# Reading side-chain changes in a minibinder against an archaeal JAB domain protein

The target is a JAB domain-containing protein from Archaea.

Target sequence: MRRREVVVNRSVIRSILDYAKACHPKEGILLLKGSLSKNRITVNEVEIPPLAVHGFGFSNFPLHMLPLDFSVVGTAHSHPSGVLRPSITDLNKFYGRIMIIAAYPYRSEENVAVFDREGRLIEYEVVSDV

Starting binder sequence: QYRVFETPEEYLEEFAREALERARRSGMTPEEALDFVGDRLEIRTTNPAYIRRALEIAAEIIREEQ

A model of the two together, with the target as the first chain:
């Protein structure tokens, strides 16, 4: 299985944490946007998904109602519980190549982790905005 | 805007055409372009029938453009 290097802009981390705070105590969900190559996933932007997605998650939507946006690389969501690991439900709703979780209290990168489709923790690099 | 299609077949056709256009702009060979189509569709679905169908459509488009 190919493992790609994951690189996330600092502004994306800040946006995820800020959005999680704004949604708290409710769970927030974001689309992650960037680029995907053979050996690298970059994340340089977030997008608030349409309201219809929030109840079902992307993976439960009919194919033809999903975004046709080629810049989407994954999702982020928040855990008001403070648990920085995916649930079985999170893995069943997995969409994209990576899943970022931000856990309460949403203070810094220490509250953020990146996971693959199988729920394995992925190392990632935070970079200055490009 | 969020584009909505009436059927999965319609989505898969548009997806394949747009993915091939991106592959063409990137200078990909036909084989690389098919891999690109599959790789990008896997972001959206794990359904193997949809993946196979998209690859069939992409291959047909490539054949027609030769």
């Amino acid at each position: 299985m190919r493992r790609r290097e994951v690189v996330v802009n600092r502004s994306v981390i800040r946006s995820i944490l800020d959005y999680a705070k704004a949604c708290h105590p409710k769970e927030g969900i974001l689309l992650l946007k960037g680029s995907l190559s053979k050996n690298r996933i970059t994340v340089n932007e977030v997008e608030i998904p349409p309201l219809a997605v929030h109840g079902f998650g992307f993976s439960n939507f009919p194919l033809h109602m999903l975004p046709l946006d080629f810049s989407v690389v994954g999702t982020a969501h928040s855990h008001p519980s403070g648990v920085l690991r995916p649930s079985i439900t999170d893995l069943n709703k997995f969409y994209g190549r990576i899943m970022i979780i931000a856990a309460y209290p949403y203070r810094s990168e220490e509250n953020v982790a990146v996971f693959d489709r199988e729920g394995r923790l992925i190392e990632y690099e935070v970079v200055s905005d490009v | 805007q969020y584009r909505v299609f009436e059927t999965p077949e319609e989505y898969l056709e548009e997806f394949a055409r747009e993915a091939l256009e991106r592959a063409r702009r990137s200078g990909m060979t036909p084989e690389e372009a098919l891999d690109f189509v599959g790789d990008r569709l896997e972001i959206r679905t794990t359904n193997p029938a949809y993946i196979r169908r998209a690859l069939e459509i992409a291959a047909e488009i490539i054949r027609e453009e030769q």

All structures and binding changes described here are computed predictions rather than measurements.

## 1. Y2M, E18W, D39E

The first variant combines Y2M, E18W and D39E, and predicted binding is weaker than for its parent, the starting design. In the parent, Y2 rests on target P50 and P67, E18 lies against target L68 and F70, and D39 forms salt bridges with target R4 and R97. Glutamate keeps the charge but reaches farther, which may misalign those bridges. The variant cannot be placed reliably, so its contacts are unknown.

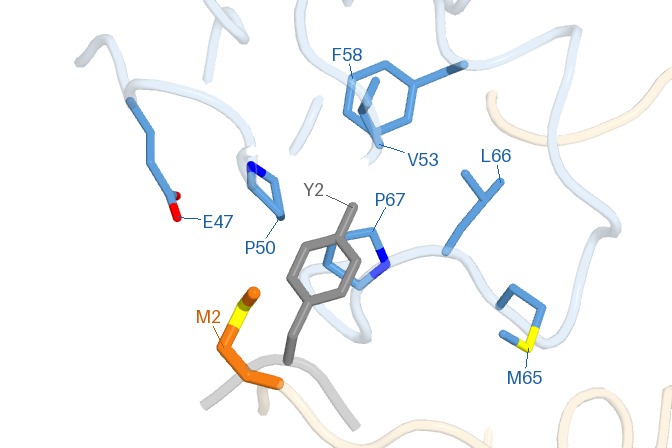
Y2M near target P50 and P67, with the old side chain in gray, the new one in orange and target residues in blue. In every panel, a dashed line is a polar contact in that particular model; some don't hold up in repeat predictions, and the text doesn't count them.

## 2. V4T, T7N, Y11Q

With V4T, T7N and Y11Q, predicted binding weakens. The binder's loop residues V4 and T7 only graze target H64, whereas Y11, on helix 1, packs against target L63, H64 and L68 and hydrogen-bonds to the backbone of P67. No dependable pose emerges, but losing a broad aromatic ring from this largely nonpolar patch is the likeliest cost.

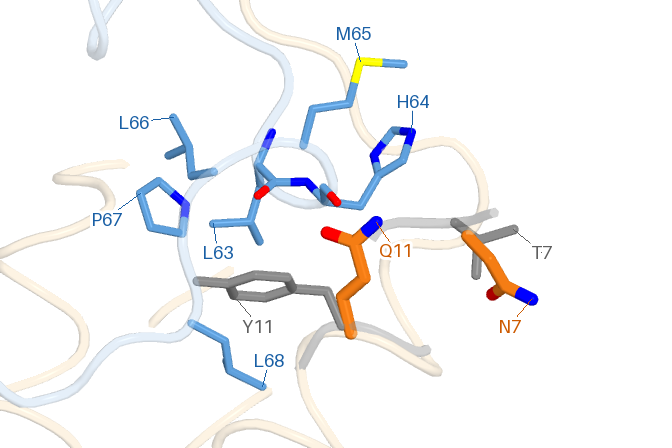
Y11Q and T7N, overlaid on the parent's pose, beside target L63, H64, P67 and L68.

## 3. P8L, E42M, R44K

P8L, E42M and R44K together give weaker predicted binding. The parent's P8 touches target H64, E42 pairs with target R97, and R44 hydrogen-bonds to the target backbone at P67 and D69. Methionine cannot form a salt bridge, and lysine offers fewer hydrogen-bonding options than arginine. Either could matter, though the variant's position is too uncertain to tell.

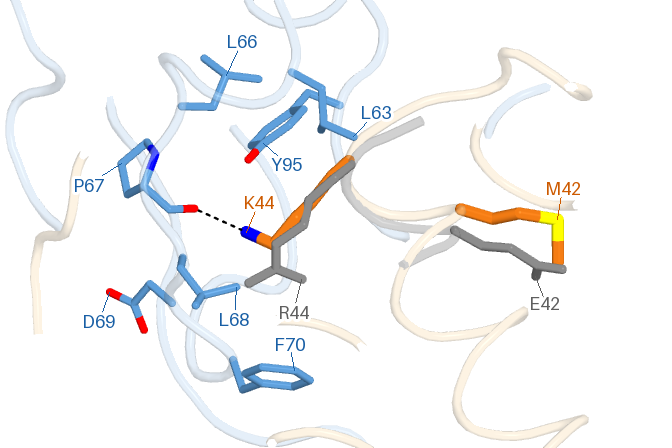
R44K and E42M, with target P67, D69 and Y95.

## 4. P8A, D39E

Predicted binding is weaker for the pair P8A and D39E. Alanine removes the proline ring that meets target H64, while glutamate lengthens the acid that engages target R4 and R97. Charge is unchanged, so shape or reach may be responsible, but there is no trustworthy pose to check.

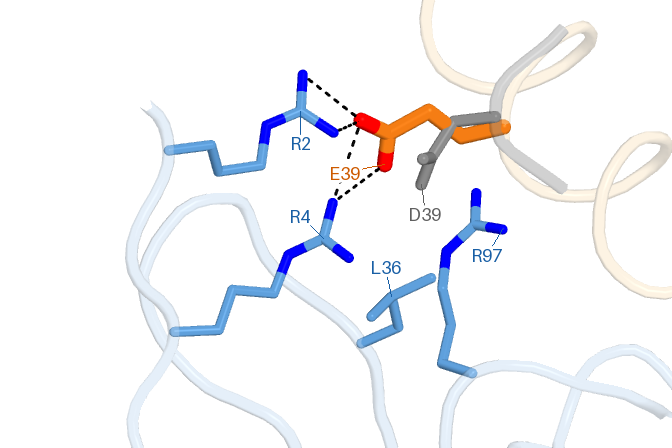
D39E beside target R4 and R97.

## 5. A19W, E42D, I43M

This variant carries A19W, E42D and I43M, and it is predicted to bind more weakly. In the parent, the small A19 sits against target F70, E42 reaches target R97, and I43 packs against target G96, their backbones hydrogen-bonded. Tryptophan may crowd F70, and the shorter aspartate may fall short of R97. Both are inferences, as the new arrangement is unresolved.

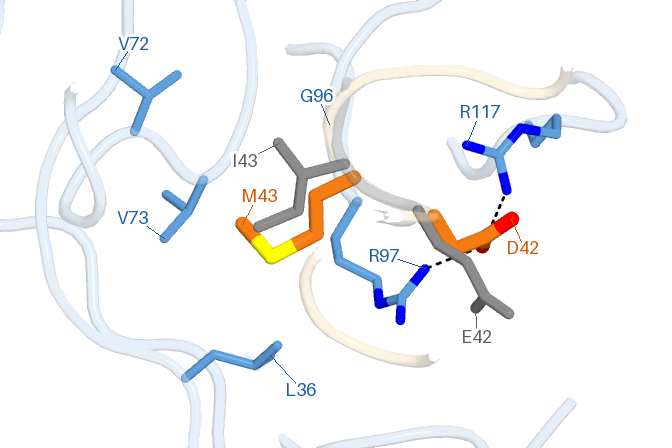
I43M and E42D near target V72, G96 and R97.

## 6. T7D, E18I, Y50V

Introducing T7D, E18I and Y50V weakens predicted binding. The parent's T7 is peripheral, but E18 meets target L68 and F70, and Y50, on helix 3, leans on target L63. Valine may be too short to replace that ring, although the lack of a settled pose leaves the cause open.

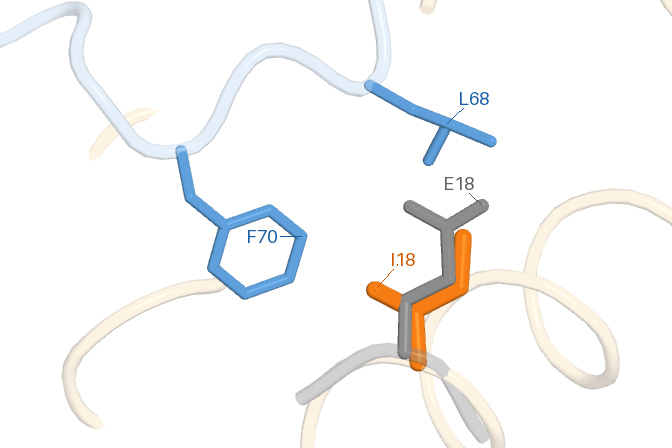
E18I beside target L68 and F70.

## 7. E6V, E18S

For E6V with E18S, the prediction is weaker binding. Binder E6 only brushes target H64, while E18 lies along target L68 and F70. Even a charged side chain can pack through its carbon stem, and serine would give up most of that surface. This is plausible but unconfirmed, since the variant has no reliable placement.

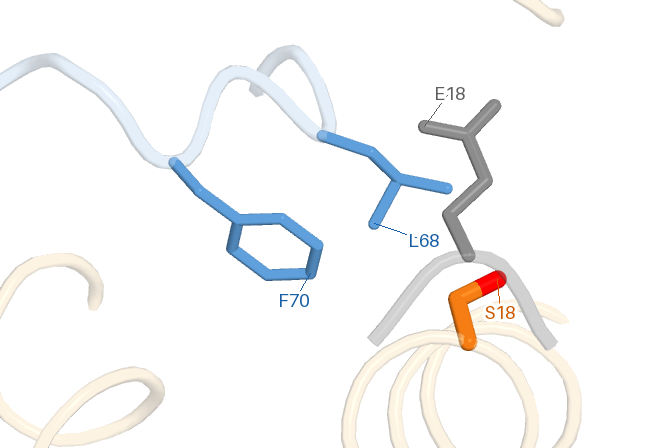
E18S next to target L68 and F70.

## 8. A19E, E42Q

The changes A19E and E42Q leave predicted binding weaker. The first puts a larger, charged group where alanine touches the nonpolar ring of target F70. The second neutralizes a partner of target R97. Both seem unfavorable, but the modelled complex is too uncertain to separate them.

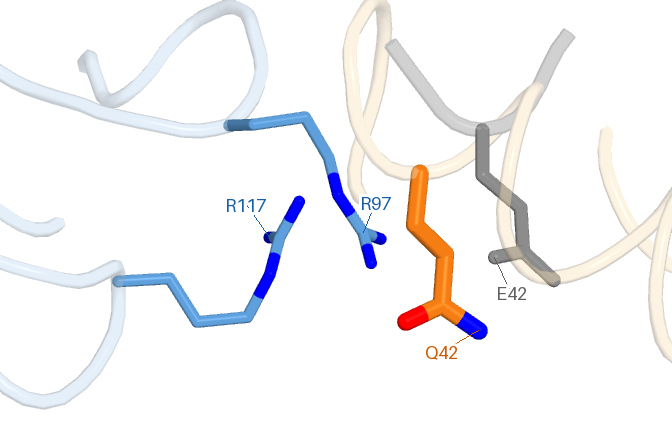
E42Q with target R97 and R117.

## 9. Y11W, R40H, I43V

With Y11W, R40H and I43V, predicted binding is stronger. W11 keeps the packing on target L63, H64 and L68, and its hydrogen bonding moves from the target backbone at P67 to L63 and L66. The larger ring, with its NH donor, appears to suit this patch.

Binder H40 packs against target L36 and F70 as arginine did, but bonds to the backbone of L36 instead of F70. V43 preserves the contacts with target G96, while binder R44 loses its packing on target Y95. No single change can take the credit, and all three pass into the new parent.

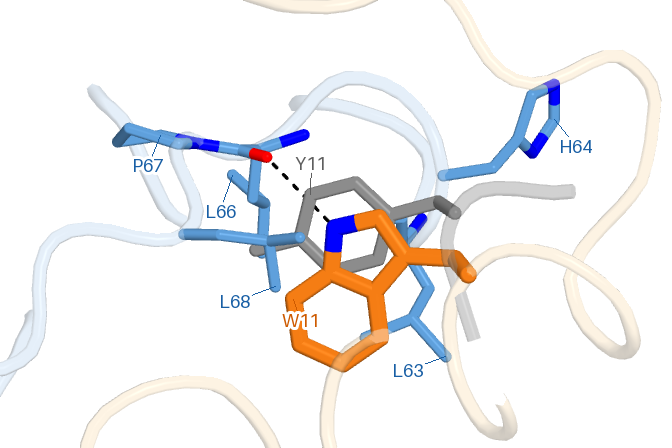
Y11W among target L63, H64, L66, P67 and L68.

## 10. Y2H, F5L, H40M

Y2H, F5L and H40M lower predicted binding relative to the new parent. There, Y2 rests on target P67, F5 on target L68, and H40 on target L36 and F70. Leucine offers less flat surface than phenylalanine, and methionine lacks histidine's side-chain donor for bonding to the L36 backbone. Without a credible pose, these remain possible explanations only.

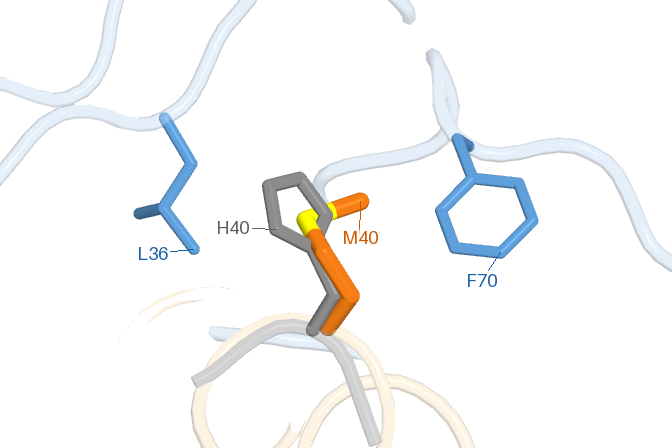
H40M beside target L36 and F70.

## 11. A19G, R44F

Pairing A19G with R44F makes predicted binding much stronger. The parent's R44 hydrogen-bonds to the backbone of target D69, whereas F44 packs against target L66 and V72, suggesting that this site suits a nonpolar ring better than a charge. G19 retains only a glancing contact with target F70.

Elsewhere, binder F36 gains packing on target F70, binder V43 reaches target V72, and binder D35 forms a salt bridge with target R2. The new ring is a tempting explanation, but neither change is tested alone. Both are carried forward.

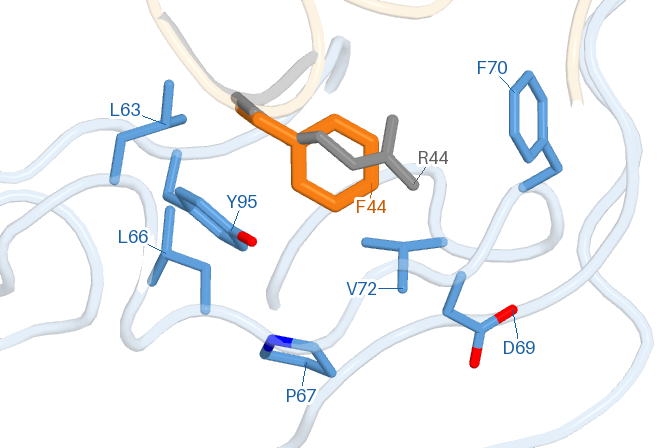
R44F among target L66, D69, V72 and Y95.

## 12. Y2I, E6S, P8Y

Predicted binding weakens with Y2I, E6S and P8Y. I2 loses tyrosine's contact with target P67, and S6 remains as marginal as the glutamate. Despite its size, Y8 only skims target L63 and H64, where proline packed against H64. Binder W11 picks up a hydrogen bond to the target L63 backbone, but D35 loses target R2 and F44 loses target V72, suggesting a less favorable overall fit.

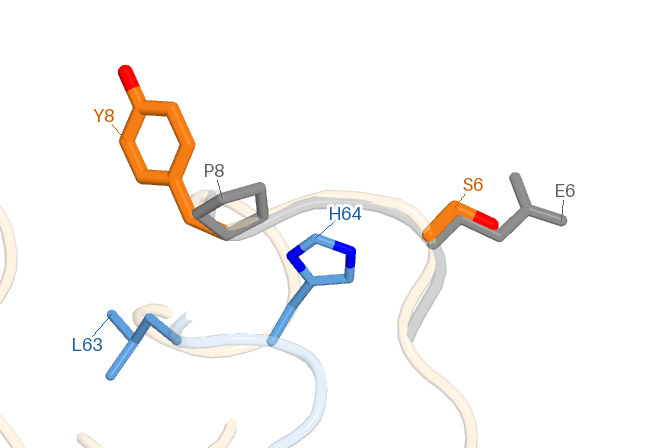
P8Y and E6S near target L63 and H64.

## 13. F5K, V43W

The variant with F5K and V43W has much weaker predicted binding. The parent's V43 nestles against target V72 and G96, close enough for a backbone hydrogen bond with G96, and tryptophan may not fit there. Lysine also replaces a ring on target L68 with a charged chain. No convincing pose is available to distinguish these effects.

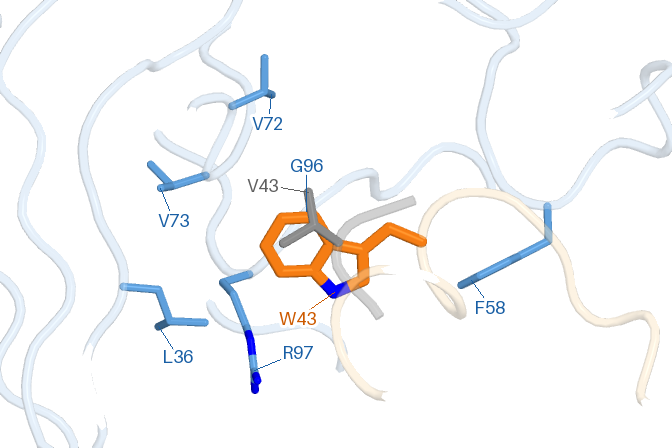
V43W near target V72, G96 and R97.

## 14. P8S, R22L, H40M

Combining P8S, R22L and H40M sharply weakens predicted binding. All three alter parent contacts: P8 with target H64, R22 with target F70, and H40 with target L36 and F70. The new contacts cannot be established. H40M also appears in variant 10, which casts suspicion on it without isolating it.

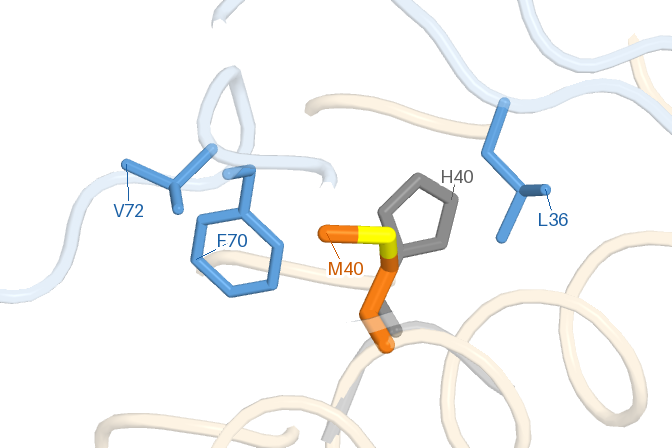
H40M with target L36, F70 and V72.

## 15. Y2E, F15Y, F36E

Y2E, F15Y and F36E together strengthen predicted binding. Y15 keeps phenylalanine's packing on target L68 and F70, while E2 and E36 give up contacts with target P67 and F70, respectively. Binder D35 also loses its salt bridge to target R2, H40 its hydrogen bond to target L36, and F44 its packing on target V72. The contacts do not explain the gain. This variant becomes the parent.

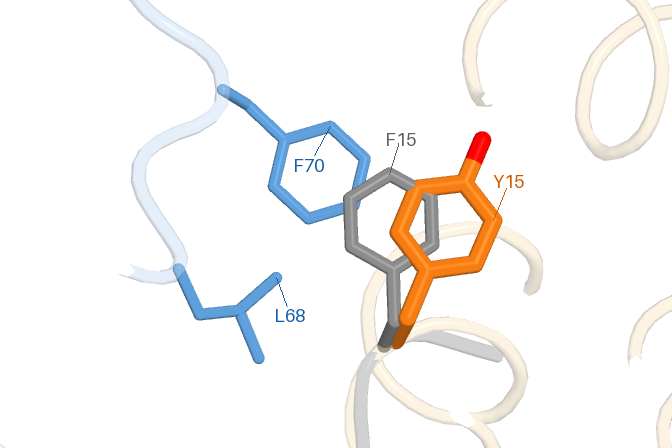
F15Y beside target L68 and F70.

## 16. E6H, H40F

With E6H and H40F, predicted binding is weaker. H6 grazes target H64 just as glutamate does, and F40 packs against target L36 and F70 just as histidine does. The smaller, more polar histidine may suit this site better, but the contacts show no difference that accounts for the result.

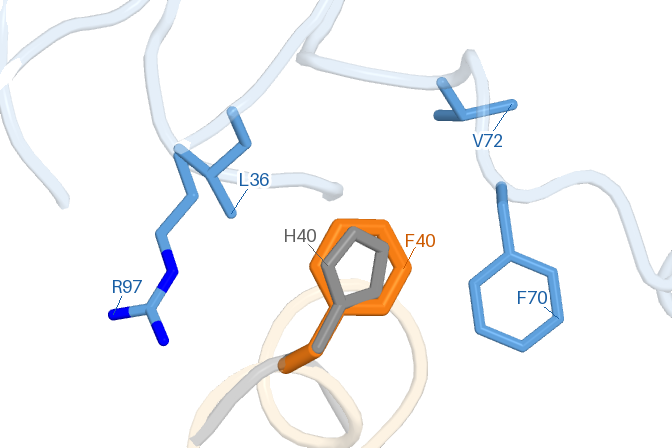
H40F near target L36, F70 and V72.

## 17. E6K, Y15L, D39E

Predicted binding is far weaker after E6K, Y15L and D39E. Lysine reverses a charge at the rim near target H64, leucine removes a ring from target L68 and F70, and glutamate extends the acid paired with target R4 and R97. The variant's pose is unreliable. Every variant containing D39E fares worse, though always alongside other changes.

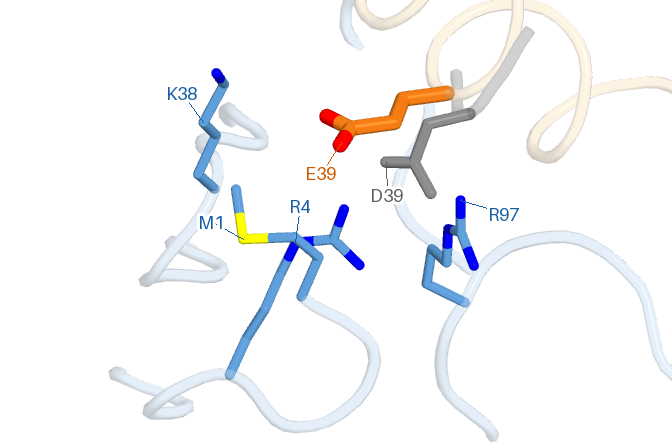
D39E, overlaid on the parent's pose, near target R4 and R97.

## 18. F5I, T7R, P8D

F5I, T7R and P8D yield weaker predicted binding. I5 loses the packing on target L68 and only brushes target H64. R7 now packs against H64, and D8 keeps proline's contact with target L63 while hydrogen-bonding to the L63 and H64 backbone. Binder W11 also gains a bond to the L63 backbone, and F44 meets target Y95. Added contacts need not help: uncovering L68, or shielding aspartate from water, may cost more than they return.

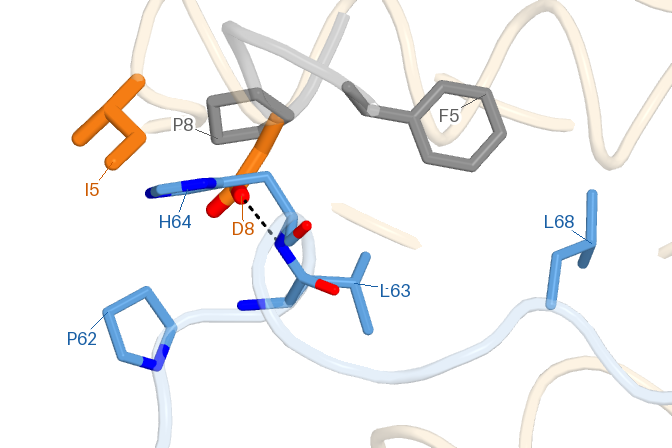
P8D and F5I near target L63, H64 and L68.

## What this target wants from a binder

The best design is variant 15, which carries Y2E, Y11W, F15Y, A19G, F36E, R40H, I43V and R44F. Its interface is modelled with confidence, and its predicted binding is much stronger than the starting design's.

Final binder sequence: QERVFETPEEWLEEYAREGLERARRSGMTPEEALDEVGDHLEVFTTNPAYIRRALEIAAEIIREEQ

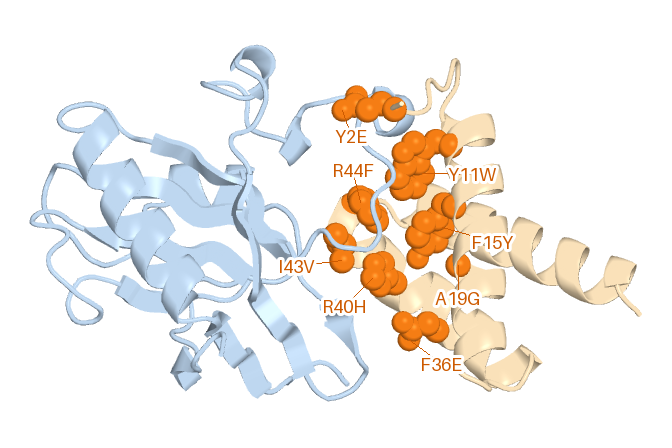
The final complex, with the target in pale blue, the binder in pale orange and side chains that differ from the start as orange spheres.

The predictions favor broad coverage of target L63, H64, L68 and F70. Aromatic binder residues F5, W11 and Y15 provide it, supported by P8, L12, T45 and Y50 around L63 and by the long side chains of R3, E14, E18 and R22 along L68 and F70.

On binder helix 2, they favor aspartate at 39 for target R4 and R97, glutamate at 42 for R97, histidine at 40 against target L36 and F70, and a compact valine at 43 beside target V72 and G96. Phenylalanine at 44 with glycine at 19 gives the largest predicted gain, although F44 is not among the final design's steady contacts.

The predictions disfavor variants that add bulk at binder positions 19 or 43, remove the rings at 5, 11 or 15, replace P8 or E18, alter the acids at 39 or 42, or put methionine or phenylalanine at 40. Because every variant combines changes, each of these preferences is an inference from the pattern.